How can a protein grip a patch that mixes small nonpolar side chains, acidic groups and loop backbone? Nonpolar groups need a close fit, while buried polar groups need hydrogen bonds to replace the water they lose. Here a nanobody faces such a patch on a DUF427 domain-containing protein from Nonomuraea terrae.

Target sequence: MKAVAGETVVAEAANEAVVMMEGNVYFPPDSVVAGVLRDSATPYTCPWKGRAQYHDVLVGETVLNDGAWSYPDVNKSAAARVGRDFSGYVAFDGRQVRIEV

Starting nanobody: QVQLQESGGGLVQAGGSLRLSCAASGRTLSDSNVAWFRQTPGKEREFVAAIMGSDDTTLYADSVKGRLTISRGNAKNTVSLQMNVLKPDDTAVYYCAAKDTSSKGFTTYWGQGTQVTVSS

All structures are modelled, and every effect comes from comparing computed interfaces rather than from measurement. Numbering runs sequentially along each chain, not by an antibody scheme. Substitutions are always in the nanobody, and target residues are labelled as such. Each mutant is built on and compared with the reference, the best design so far.

Q: What does A50→L do in CDR2?

A: It brings a large predicted loss. A50 only grazes target V33, and with leucine the model finds no reliable binding arrangement. Leucine could suit a valine neighbor chemically, so the likely problem is lack of room.

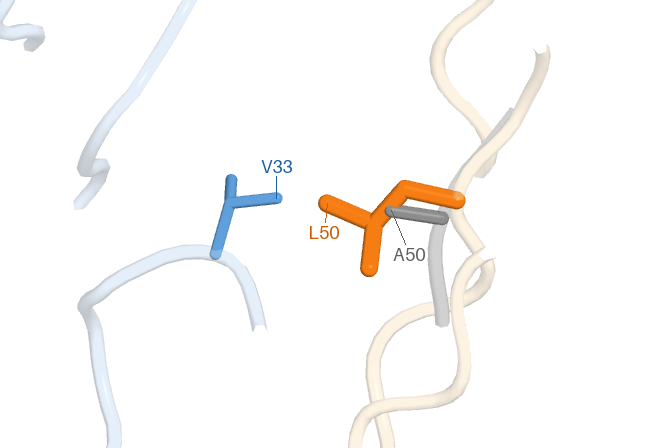
A50→L beside target V33, with the old side chain gray, the new one orange and target residues blue. These views use one predicted model apiece and draw its polar contacts as dashes; only those that persist from model to model count as bonds in the text.

Q: What follows from N33→L in CDR1 together with A98→V in CDR3?

A: The pair is computed to be strongly unfavorable. N33 hydrogen-bonds to the backbone of target D30 and V32, while A98 lies just within reach of target A34. Leucine's side chain cannot form such bonds and valine adds bulk, but the complex is too uncertain to assign blame.

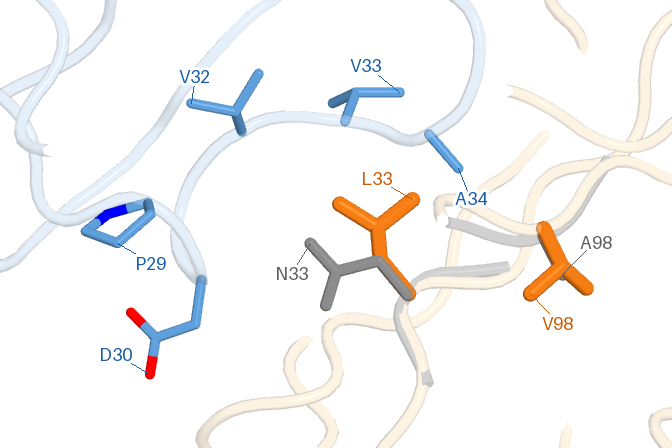
N33→L and A98→V laid onto the earlier design's pose, with target P29, D30, V32, V33 and A34.

Q: How does N33→Q fare?

A: Predicted binding is essentially unchanged. Glutamine keeps the bonds to the backbone of target D30 and V32, adds one to target A34, and rests against target V33 and A34. Elsewhere contacts come and go, with the nanobody's M52 losing target V33. Retaining the amide probably explains the tolerance.

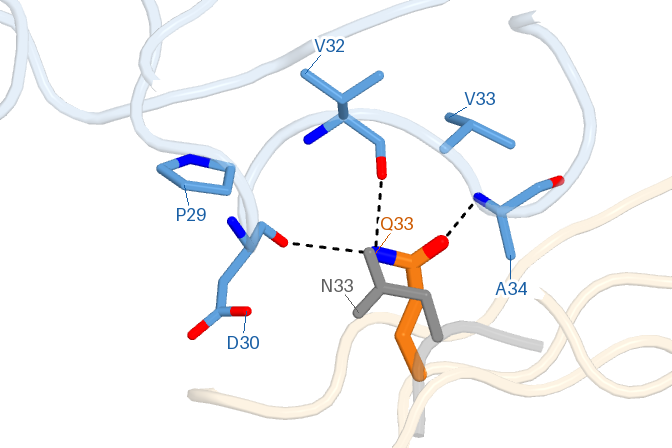
N33→Q with target P29, D30, V32, V33 and A34.

Q: What about N33→Y with F106→T in CDR3?

A: Together they are predicted to diminish binding sharply. In the reference, F106 nestles among target P29, V32, L37, H55 and V90; the mutant has no dependable placement. Losing that ring, replacing the amide at 33, or both could be responsible.

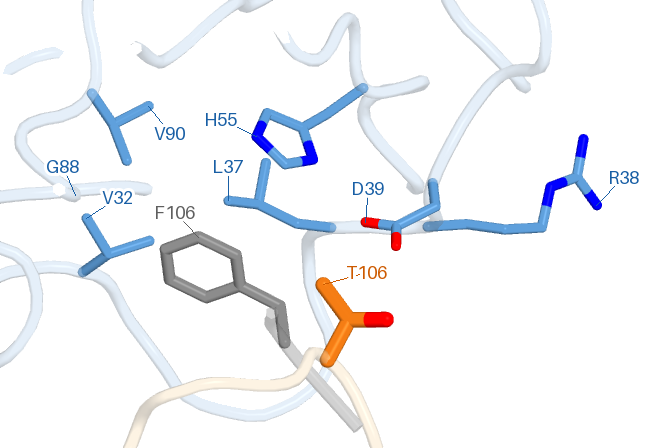
F106→T with target V32, L37, D39, H55 and V90 among the residues drawn.

Q: What is the effect of M52→L in CDR2?

A: A large predicted gain makes this mutant the reference. Methionine lies against target S31, V32 and V33, whereas leucine meets target E12, S31 and V33. The nanobody's A50 now settles against target V33, and its N33 shifts a hydrogen bond from the backbone of target D30 to that of P29. The more compact, less flexible leucine may seat this region better.

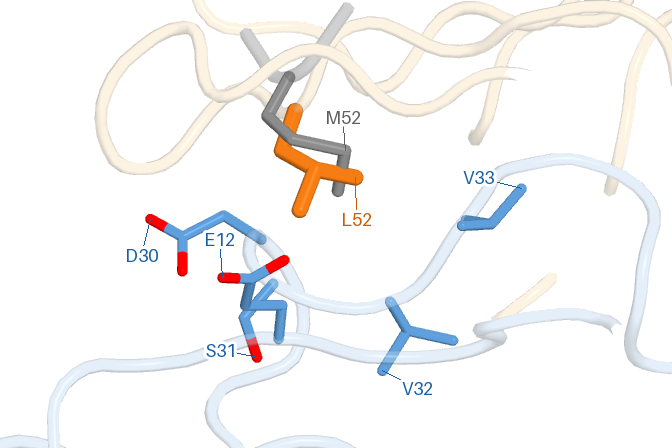
M52→L with target E12, D30, S31, V32 and V33.

Q: How does K99→A in CDR3 compare?

A: It is computed to be neutral, and K99 stays. Lysine only skims target P29 and A34. Alanine fits against target A34, while the nanobody's F106 loses touch with target H55. The lysine's charge seems to contribute little.

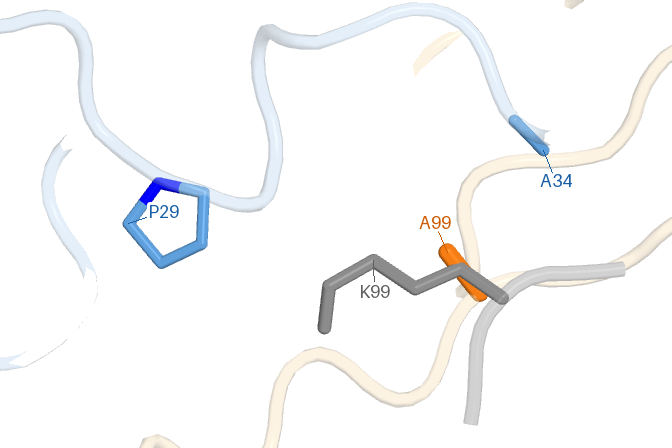
K99→A with target P29 and A34.

Q: What happens with S54→R in CDR2?

A: Arginine is predicted to boost binding and joins the reference. Serine hydrogen-bonds to the backbone of target D30 through both its side chain and its main chain. Arginine keeps the main-chain bond, forms a salt bridge with that aspartate and lies against target P28. This charge pairing plausibly outweighs the loss of the salt bridge between the nanobody's K104 and target D73.

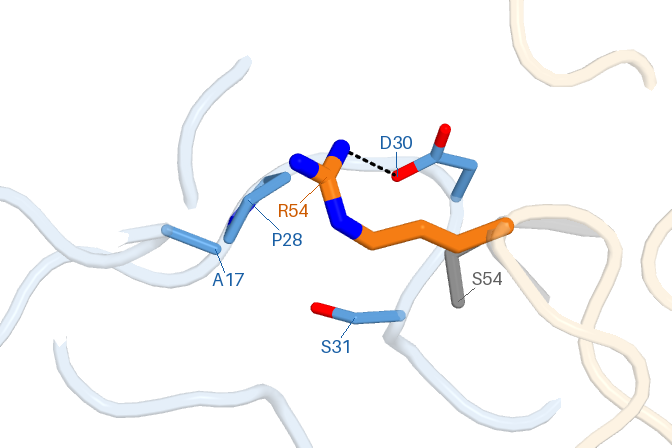
S54→R with target A17, P28, D30 and S31.

Q: What comes of T101→V with F106→Y, both in CDR3?

A: The prediction hardly moves, and neither is kept. Position 101 trades a marginal contact with target D30 for one with target P29. Tyrosine retains target L37 and H55 and touches V32 instead of V90. Another aromatic ring appears acceptable here, at least alongside V101.

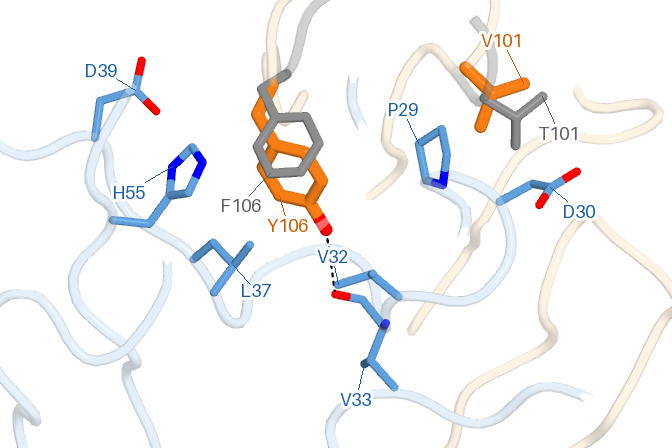
F106→Y and T101→V with target P29, D30, V32, L37 and H55 among the residues drawn.

Q: How do A50→F and K99→R perform together?

A: They give a steep predicted loss. A50 sits against target V33 and K99 brushes target P29 and A34, but the mutant cannot be placed with confidence. Crowding at 50 would fit the earlier leucine result, although arginine's share is unknown.

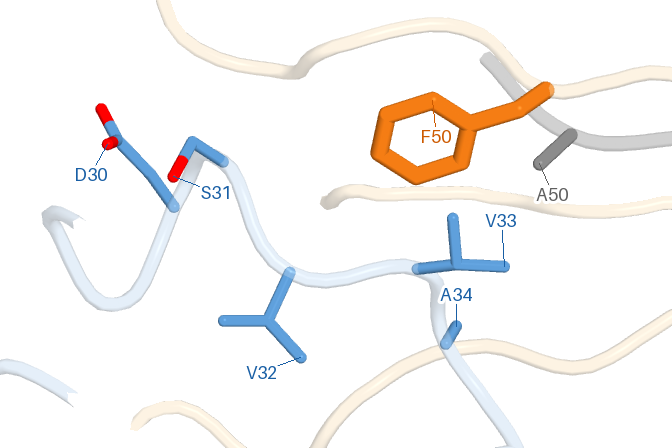
A50→F with target D30, S31, V32, V33 and A34.

Q: What results from A98→L with T108→Q in CDR3?

A: This combination is computed to be highly unfavorable. A98 is near target A34 and T108 rests on target G35. Both replacements are longer and may crowd that loop, but no trustworthy complex emerges to show it.

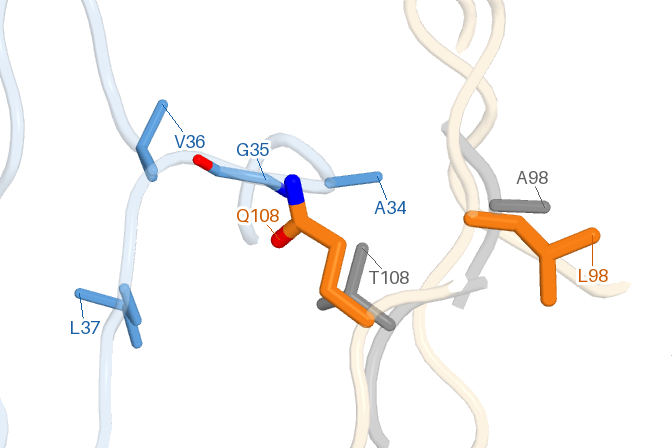
T108→Q and A98→L laid onto the earlier design's pose, with target A34, G35, V36 and L37.

Q: What does A35→M do in CDR1?

A: It is predicted to diminish binding greatly. The nanobody's A35 directly meets target A34, and methionine leaves the docking uncertain. A close contact between alanines probably has no space for a long side chain.

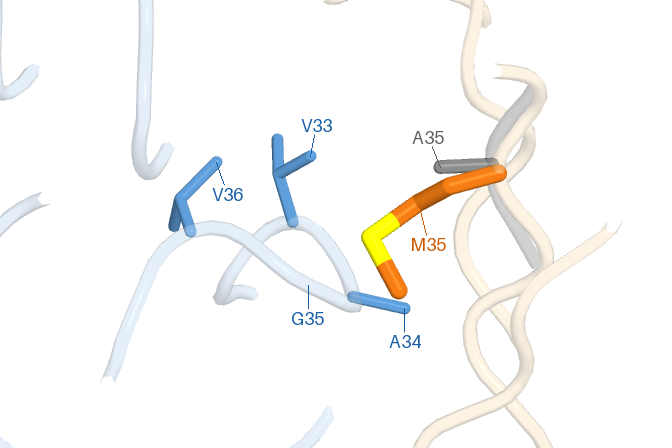
A35→M laid onto the earlier design's pose, with target V33, A34, G35 and V36.

Q: How does L52→V turn out?

A: The predicted loss is large. Valine still touches target S31 and V33 but no longer reaches E12, and the nanobody's R54 loses its main-chain bond and close packing with target D30. Since methionine also trails leucine, shape seems to matter beyond hydrophobicity: valine may be too short, or branch too near the backbone.

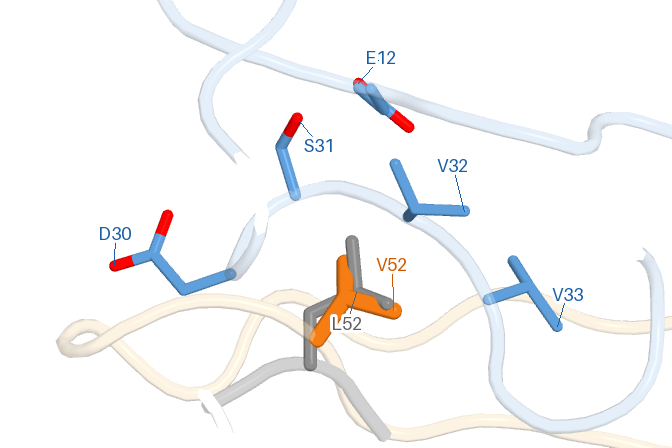
L52→V with target E12, D30, S31, V32 and V33.

Q: What about L59→T in CDR2 with A98→L?

A: Predicted binding falls steeply. L59 covers target V9 and A98 borders target A34, while the mutant yields no convincing arrangement. Every mutant that enlarges 98 fares badly, but each carries another substitution, so the smaller, more polar T59 could also be at fault.

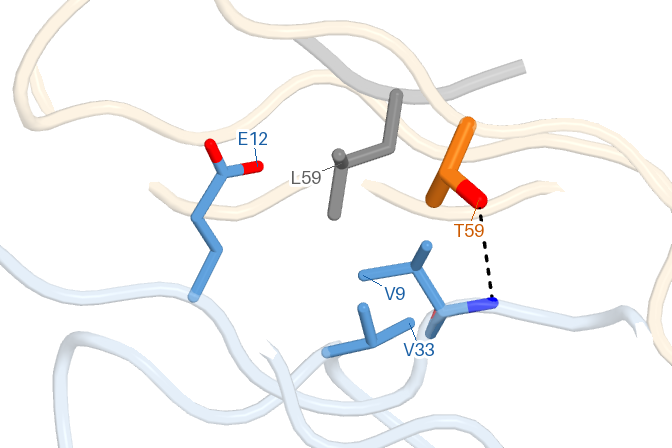
L59→T with target V9, E12 and V33.

Q: What follows from G53→A in CDR2 with T101→K?

A: The pair is computed to be favorable, and both enter the reference. Position 53 keeps its main-chain bond to target D30, and 101 still only grazes that residue. Elsewhere, the nanobody's R54 reaches target A17 and its K104 regains the salt bridge with target D73. Alanine might stiffen CDR2, but the substituted residues' own contacts do not explain the gain.

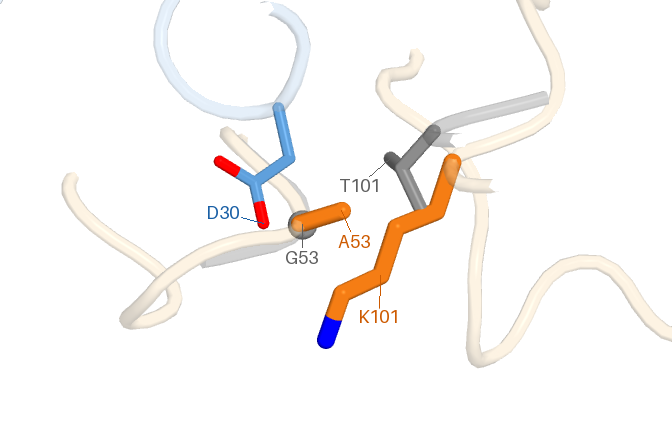
G53→A and T101→K with target D30.

Q: How does A53→G with F106→H compare?

A: There is no clear predicted change, so the reference stands. Glycine preserves the main-chain bond to target D30. Histidine keeps target P29, L37 and V90, gives up V32 and H55, and hydrogen-bonds to the backbone of target G88. A polar ring seems tolerable, though the substitutions could offset each other.

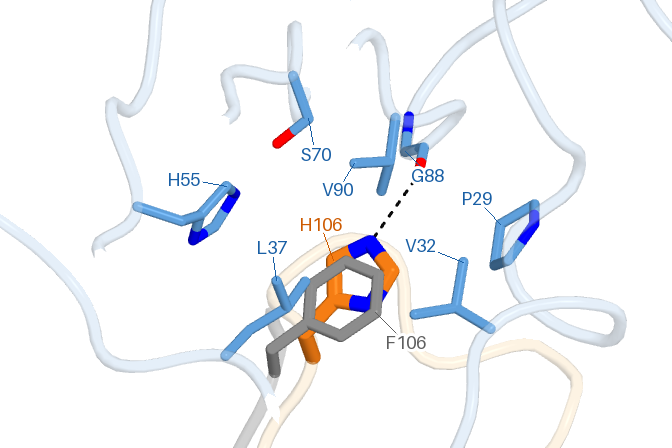
F106→H with target P29, V32, L37, H55, G88 and V90 among the residues drawn.

Q: What is the effect of K101→T?

A: The computed outcome is a tie, and K101 is retained. Threonine leans on target P29 and D30, where lysine hardly makes contact, while the nanobody's F106 loses target P29. Lysine thus looks dispensable, suggesting that G53→A supplies more of the earlier paired gain.

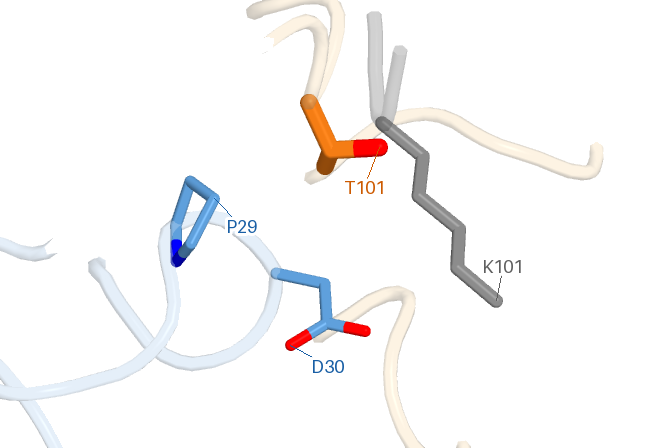
K101→T with target P29 and D30.

The best design overall carries M52→L, G53→A, S54→R and T101→K. Its interface is modelled with confidence and represents a large predicted gain over the start.

Final nanobody: QVQLQESGGGLVQAGGSLRLSCAASGRTLSDSNVAWFRQTPGKEREFVAAILARDDTTLYADSVKGRLTISRGNAKNTVSLQMNVLKPDDTAVYYCAAKDKSSKGFTTYWGQGTQVTVSS

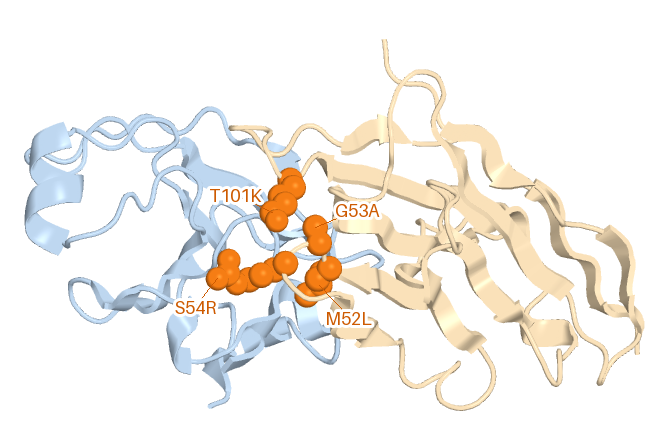
The whole final complex, with the target pale blue, the nanobody pale orange and side chains that differ from the start as orange spheres.

The predictions favor a nanobody that fits closely around the target's P28 to G35 stretch. In CDR2, they prefer leucine at 52 against target S31 and V33, and arginine at 54 paired with target D30. Alanine at 53 has more tentative support. At 33, an amide that can bond to the target's backbone suits the site, whether asparagine or glutamine.

At 106, the predictions are consistent with a ring against the patch around target L37: phenylalanine serves, and tyrosine and histidine are tolerated in the combinations tried. The nanobody's L59 on target V9, F47 on T8 and V33, W110 on G35, and K104 paired with D73 round out the interface, though none is tested alone. Positions 99 and 101 appear more forgiving.

The models argue against bulk at 35 and 50, where alanine fits against target A34 and V33, and against shortening 52 to valine. Enlarging A98, or losing the amide at 33 or the ring at 106, also looks risky, though that evidence comes only from paired substitutions.